# Fitting a minibinder to a GIY-YIG nuclease family protein

An arginine on a target loop meets the starting binder through charge, hydrogen bonding and side-chain packing at once. It belongs to a GIY-YIG nuclease family protein from an unclassified Pseudarthrobacter, and its partner is a 71-residue minibinder.

Target sequence: MADLPYSALLTRRIPVAARHLLPQTAGTYAWWLPSDTSEPATNPDGPSGRPLYVGAAANIAAAVTADALGLRDNPLRLGLANLMSEDIGLRPRTDAPRRPLNLGERQRLDHWISMNLLVSWSELPHPAYHDALVRALDPQLTP

Starting binder: NLPNYRGGSAAEKEILVSEIVNKFFDEKGPANDIPDEYYAKLISDIQKQFGMTLEEVAMILKKVVEEREAQ

Predicted complex (target, then binder):
Amino acid sequence: MADLPYSALLTRRIPVAARHLLPQTAGTYAWWLPSDTSEPATNPDGPSGRPLYVGAAANIAAAVTADALGLRDNPLRLGLANLMSEDIGLRPRTDAPRRPLNLGERQRLDHWISMNLLVSWSELPHPAYHDALVRALDPQLTP
Amino acid sequence: NLPNYRGGSAAEKEILVSEIVNKFFDEKGPANDIPDEYYAKLISDIQKQFGMTLEEVAMILKKVVEEREAQ
């Protein structure tokens, strides 16, 4: 684990509220549940090894902040809304075509992310390795 | 055009930044269709022009997004 080219991405997890610590540099980032949501009494100190989402950005801090504040509905937020709709308090997912979250739902999602998720980052590997990282880490919210 | 960046109060900066952000969305289209790199550049440009932190700029951006979604 510590030998991997992305070990910081797996281990350096901080609460979303601490996102001011993120660098405004290029790199990769990942979103994590703090524990397995199906087993809340289990909260391993080590990484679970499977993130919710892996992203790459020219500005890590800006990308994470945009996701956390709901500046757009991106694959993380839409995937999270589908996966965790009951836990977040959103309308139940149905077979109906996906529609944009309304303002109240976006605010509930924003609050839920702020209270429940962790974020990690690495300035290495370079953003060009995003596809390889996705294959290696198999994030739960794969687009 | 932009007024005096260093002479403005926090409230004056918020008004001007909100105008810039609204123009950005007017030109680029719906927030969901805008690539992340454009948000990064917008935030960086405003930080430089107004001497604001990323979080300060992003909170104004969020406020504008919420106002536009409420319409």

All structures and binding outcomes here come from computation, not from measurement. Edits are always in the binder, and each mutant is compared with the baseline, the best design so far.

## Helix 3 and the target surface facing it

Binder N32 hydrogen-bonds to the backbone of target D73, while binder L54 rests against target Q24, A61, A62 and T65. What does N32Q/L54F do?

Result: Computed binding goes down sharply, and no reliable complex emerges. Phenylalanine may be too bulky, but the two edits cannot be separated.

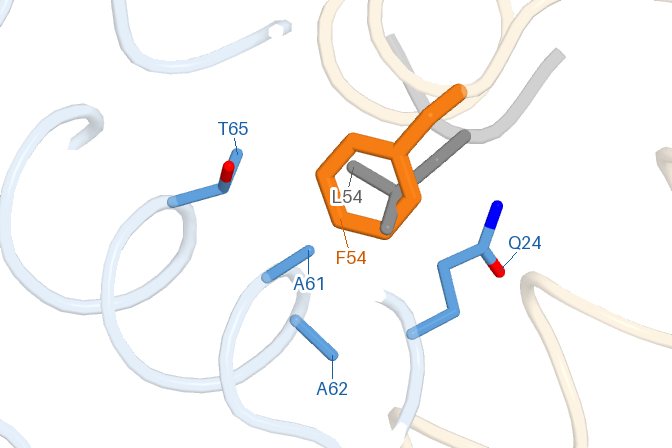
L54F beside target Q24, A61, A62 and T65, with the old side chain gray, the new one orange and target residues blue. These views use one predicted model apiece and draw its polar contacts as dashes; the text follows the consensus of the predictions, so the two can differ.

With the same contacts at stake, how does N32R/L54H fare?

Result: The pair is predicted to be very damaging. The binder's placement becomes uncertain, leaving no contacts to show which edit is responsible.

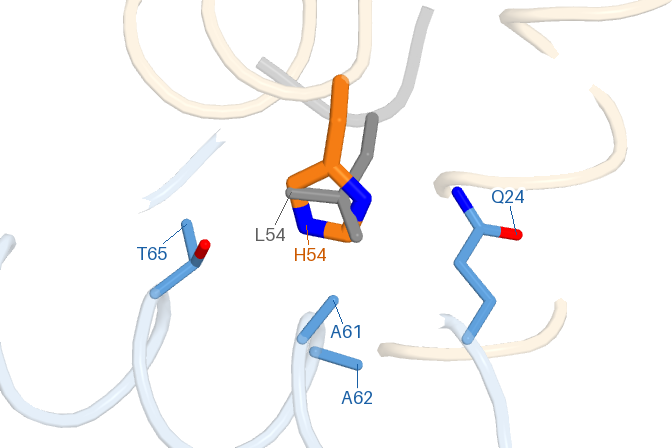
L54H near target Q24, A61, A62 and T65.

What if L54V alone shortens the side chain facing target Q24, A61, A62 and T65?

Result: This edit is expected to enhance affinity, and the mutant becomes the baseline. Valine keeps target Q24, A61 and T65, while binder N32 and D36 gain hydrogen bonds to target R72 and N74, respectively. A smaller hydrophobic group may let the binder settle better.

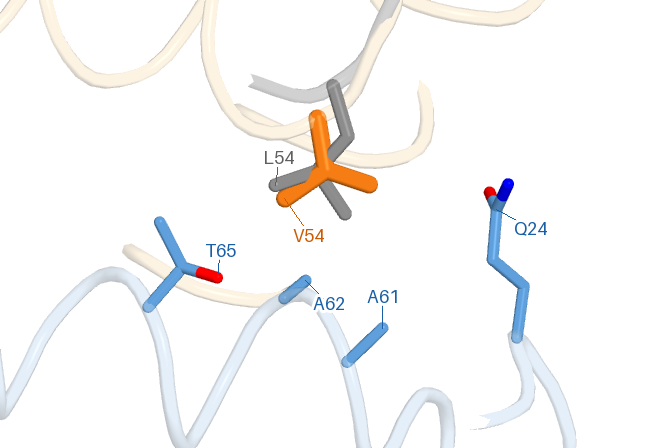
L54V with target Q24, A61, A62 and T65.

Next door, binder E55 forms a salt bridge with target R19. What follows from E55V?

Result: A large loss of affinity is predicted, with no dependable bound arrangement. Valine cannot pair with arginine's positive charge, which suggests that the salt bridge matters.

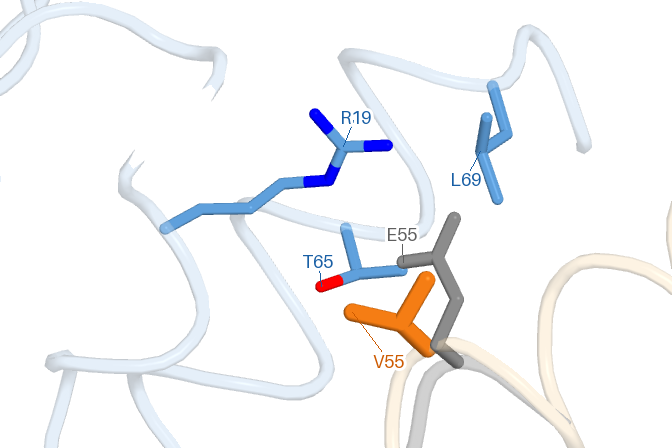
E55V beside target R19, T65 and L69.

Binder G8 lies in a loop without lasting target contact, and A58 in helix 3 only grazes target T65, L69 and L71. How does G8K/A58V compare?

Result: It is predicted to be advantageous, and both edits join the baseline. V58 nestles against target T65 and L69, although binder N32 and I34 lose hydrogen bonds to the target loop. K8 makes no lasting contact, so valine is the likelier cause, though it is not tested alone.

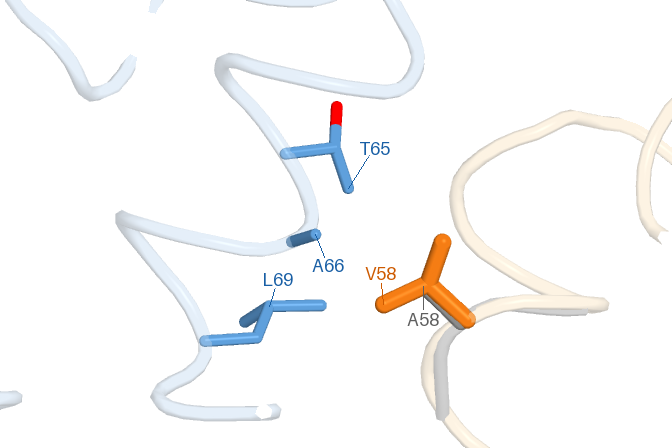
A58V facing target T65, A66 and L69.

Binder E55 now touches target L69 as well as pairing with R19. What happens with E55D?

Result: The edit is predicted to be tolerated, and the baseline stays. Aspartate gives up L69 but keeps the salt bridge, so charge seems more important here than length.

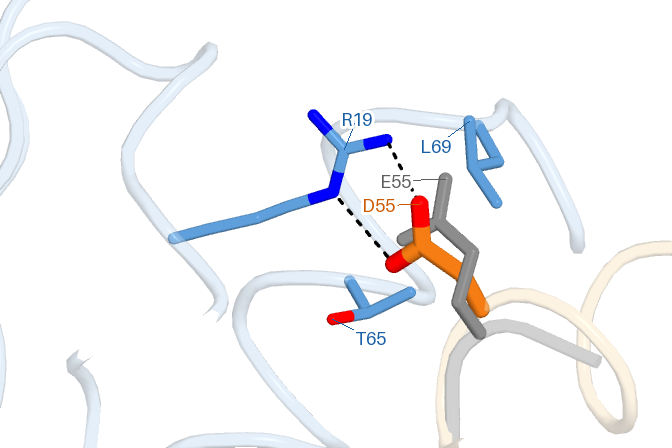
E55D near target R19, T65 and L69.

Binder Y39, in helix 2, leans on target L71, while E55 meets target R19 and L69. What does Y39I/E55A do?

Result: Computed binding falls steeply. I39 only brushes target L71 and R72, and A55 has no salt bridge. New hydrogen bonds to target R72 and packing against A62 do not compensate. The lost charge is a plausible cause, though Y39I may contribute.

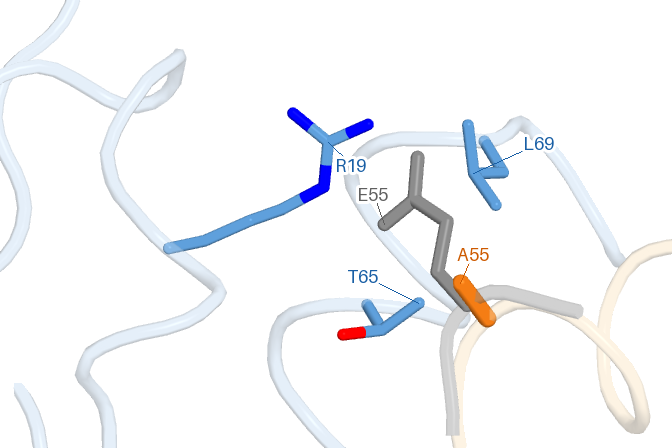
E55A with target R19, T65 and L69.

E55Y/L61I changes both the partner of target R19 and a helix 3 leucine lying against target L71. What is the effect?

Result: The mutant is expected to reduce affinity greatly, and its position on the target is unresolved. Removing the acid again offers an explanation, leaving the effect of L61I unknown.

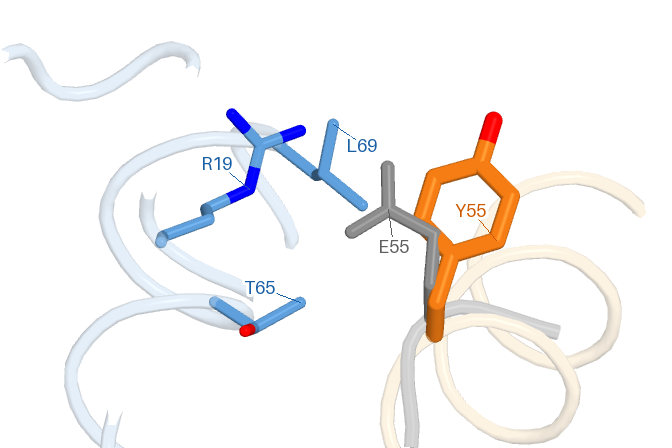
E55Y beside target R19, T65 and L69.

## Helix 1

Binder E12 has no persistent target partner. Does reversing its charge with E12K matter?

Result: The reversal is predicted to be harmless, but is not kept. Lysine finds no partner either, probably because this position lies outside the interface.

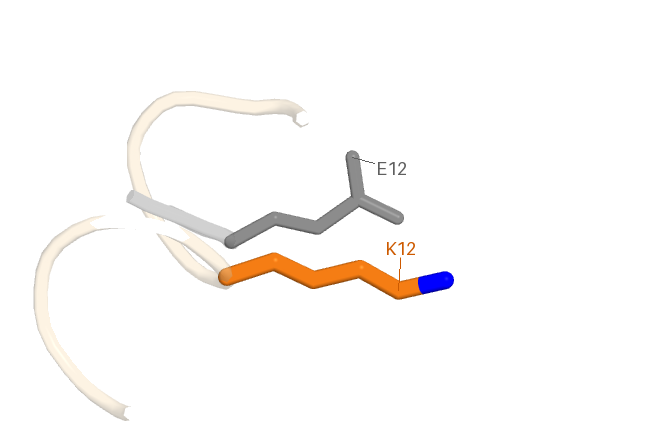
E12K, with no target residue near enough to draw.

## Around target T65, L69 and L71

Binder V54 now contacts target Q24, A62 and T65, and V58 contacts target T65 and L69. How does V54M/V58F fare?

Result: It is predicted to be very harmful, and yields no trustworthy complex. Enlarging side chains one helical turn apart may hold helix 3 away from the target.

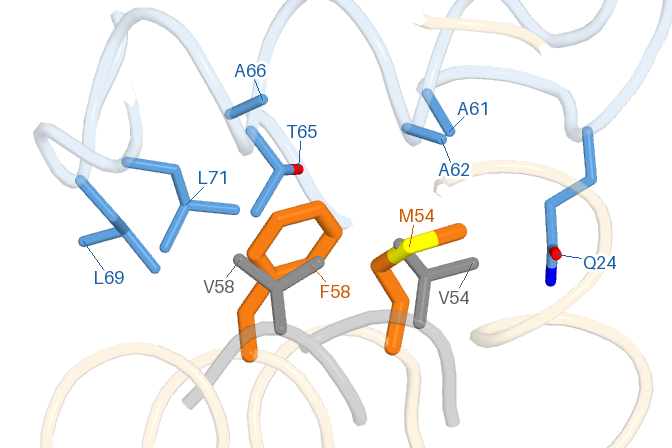
V54M/V58F among target Q24, A62, T65, L69 and L71.

Binder K62 lies against target L69, hydrogen-bonds to its backbone and forms a salt bridge with target D110. What does K62I change?

Result: Computed binding holds about level, so lysine stays. Isoleucine loses the polar interactions but touches target L69 and L71. Elsewhere, binder N32 regains its hydrogen bond to target D73, and binder E69 loses a salt bridge to target R106. The gains may offset the losses.

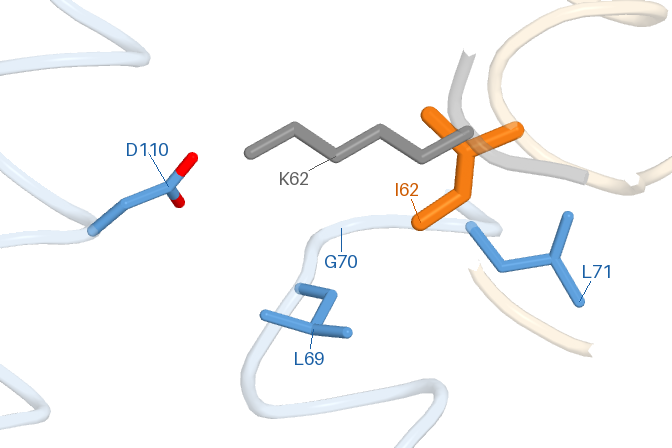
K62I near target L69, G70, L71 and D110.

What if V58Y puts an aromatic ring where valine meets target T65 and L69?

Result: Predicted affinity drops a long way. Tyrosine touches target T65, A66 and L71 but leaves L69, and binder V54 loses target Q24. The ring seems to shift the helix.

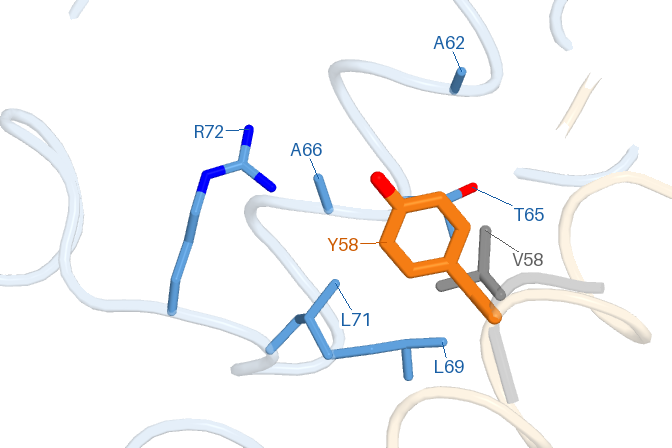
V58Y with target T65, A66, L69 and L71.

And V58L, which offers the same target residues a side chain just one carbon larger than valine?

Result: This too is predicted to be strongly damaging. Leucine reaches target A62, T65 and L71 but misses L69, while binder V54 loses target T65. Shape apparently counts as well as hydrophobicity.

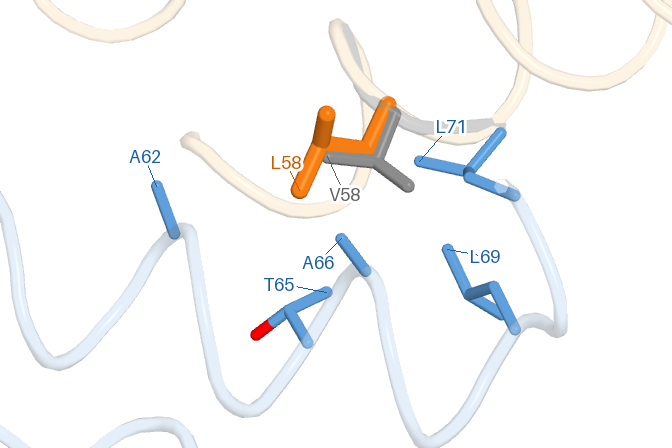
V58L beside target A62, T65, L69 and L71.

## Across helices 2 and 3

Neither Y38 nor S44, both in binder helix 2, contacts the target consistently. What comes of Y38D/S44N?

Result: Computed binding goes up, and this mutant becomes the baseline. N44 hydrogen-bonds to target N59, and binder I43 gains contact with target A62, while D38 has no steady partner. The longer reach of asparagine's amide plausibly explains the gain, but neither edit is isolated.

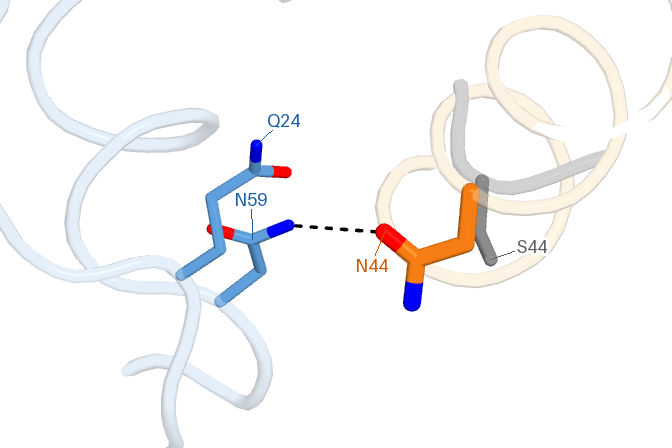
S44N near target Q24 and N59.

Binder D36 now touches target A57 and hydrogen-bonds to the backbone of target A58, while binder L61 rests on target L71. What does D36G/L61Y do?

Result: A severe reduction in affinity is expected, and no credible docking remains. Glycine removes the hydrogen-bonding side chain and may loosen helix 2, while tyrosine may crowd L71. Either could be responsible.

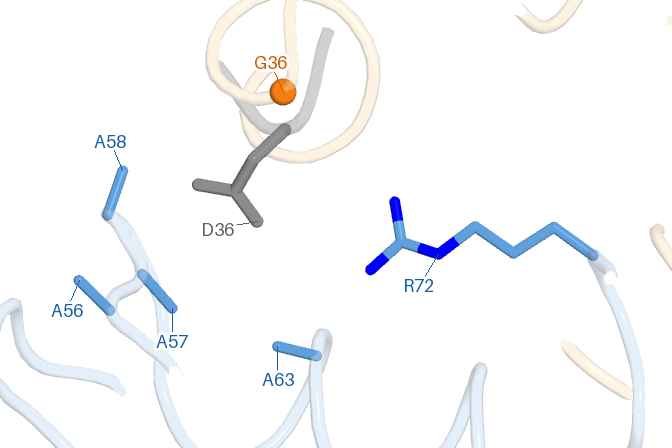
D36G laid onto the earlier design's pose, with target A56, A57, A58, A63 and R72.

How does V58F behave on its own, replacing the valine against target T65 and L69?

Result: It is predicted to be highly damaging, with the binder no longer reliably placed. Phenylalanine does this without V54M, supporting the inference that position 58 has little spare room.

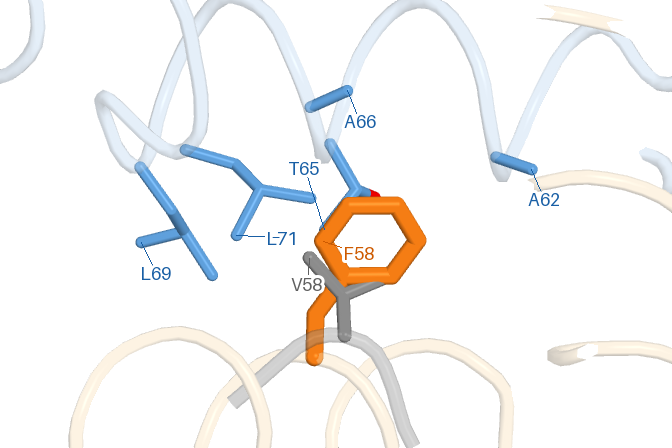
V58F facing target A62, T65, A66, L69 and L71.

Binder K41 in helix 2 has no regular target contact, and E55 still pairs with target R19. What about K41P/E55D?

Result: The pair is predicted to be tolerated, without replacing the baseline. D55 keeps the salt bridge, and binder D36 trades target A57 and A58 for a salt bridge with R72. Proline often disrupts helices, and the contacts do not explain its acceptance here.

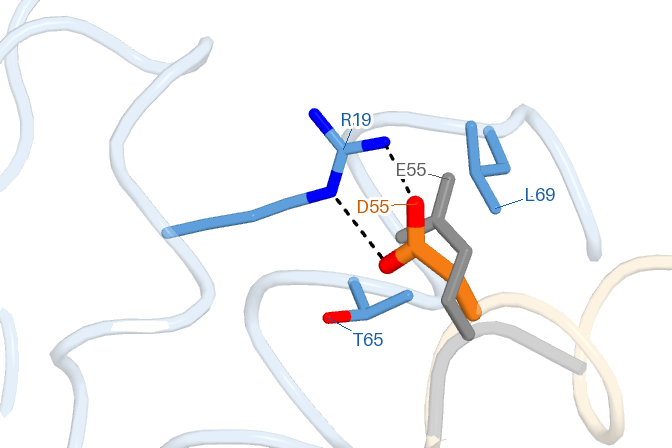
E55D alongside target R19, T65 and L69.

E37A/E55D combines the same edit opposite target R19 with removal of a helix 2 charge that lacks a steady target partner. What happens?

Result: Computed binding is essentially unchanged, and neither edit is kept. Binder A37 remains unengaged and D55 pairs with R19, again suggesting that either acid serves.

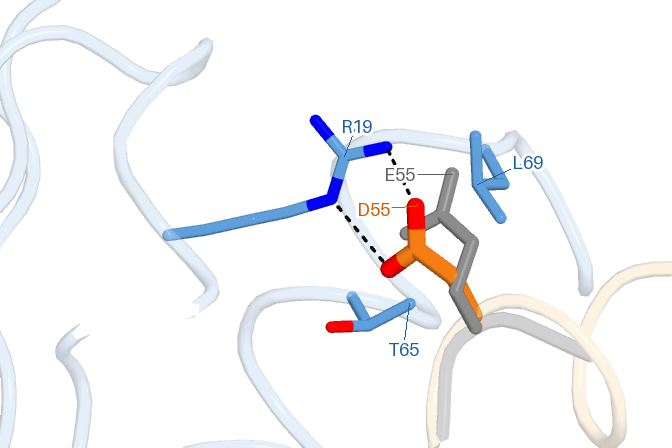
E55D opposite target R19, T65 and L69.

## The loop beside target R72

Binder A31 skims target L71 and R72, and binder I34 lightly meets R72. What does enlarging both with A31Q/I34W do?

Result: The change is predicted to be neutral, and the baseline stands. Q31 hydrogen-bonds to the backbone of target L71 and lies against R72, while W34 makes only glancing contact. Binder Y39 also gains contacts with target A62 and A66. Why these additions bring no predicted benefit is unclear.

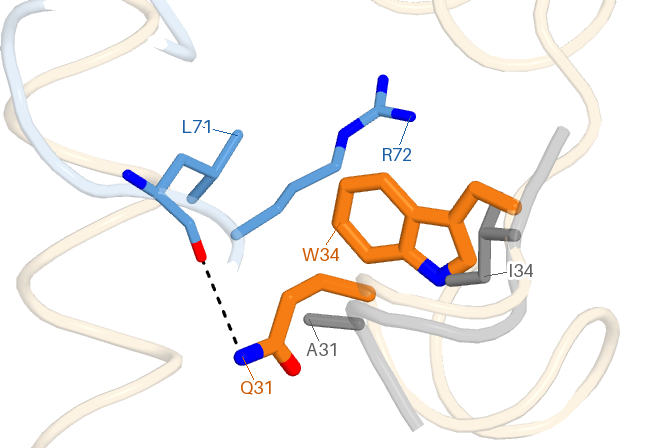
A31Q/I34W beside target L71 and R72.

## What this target wants from a binder

The best design carries G8K/Y38D/S44N/L54V/A58V and is predicted to bind far better than the starting binder, in a confidently modelled complex.

Final binder: NLPNYRGKSAAEKEILVSEIVNKFFDEKGPANDIPDEDYAKLINDIQKQFGMTVEEVVMILKKVVEEREAQ

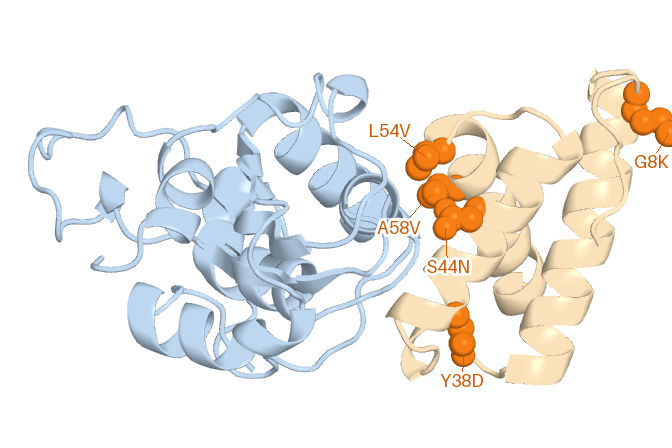
The whole final complex, with the target pale blue, the binder pale orange and side chains that differ from the start as orange spheres.

The predictions favor compact hydrophobic side chains and an acid on helix 3. Valines at binder positions 54 and 58 fit the target helix around A62, T65 and L69, while glutamate or aspartate at 55 pairs with target R19. Binder M59, L61 and Y39 extend the packing over target L69 and L71, though their individual importance is untested. Position 62 accepts lysine or isoleucine.

Polar contacts complete the favored interface: binder N44 reaches target N59, and binder D36 and N32 reach the backbones of target A58 and D73, respectively.

The predictions argue against side chains larger than valine at 58 and against losing the negative charge at 55. Bulky residues at 54 and replacements at 36, 39 or 61 also deserve caution, although that evidence comes only from paired edits.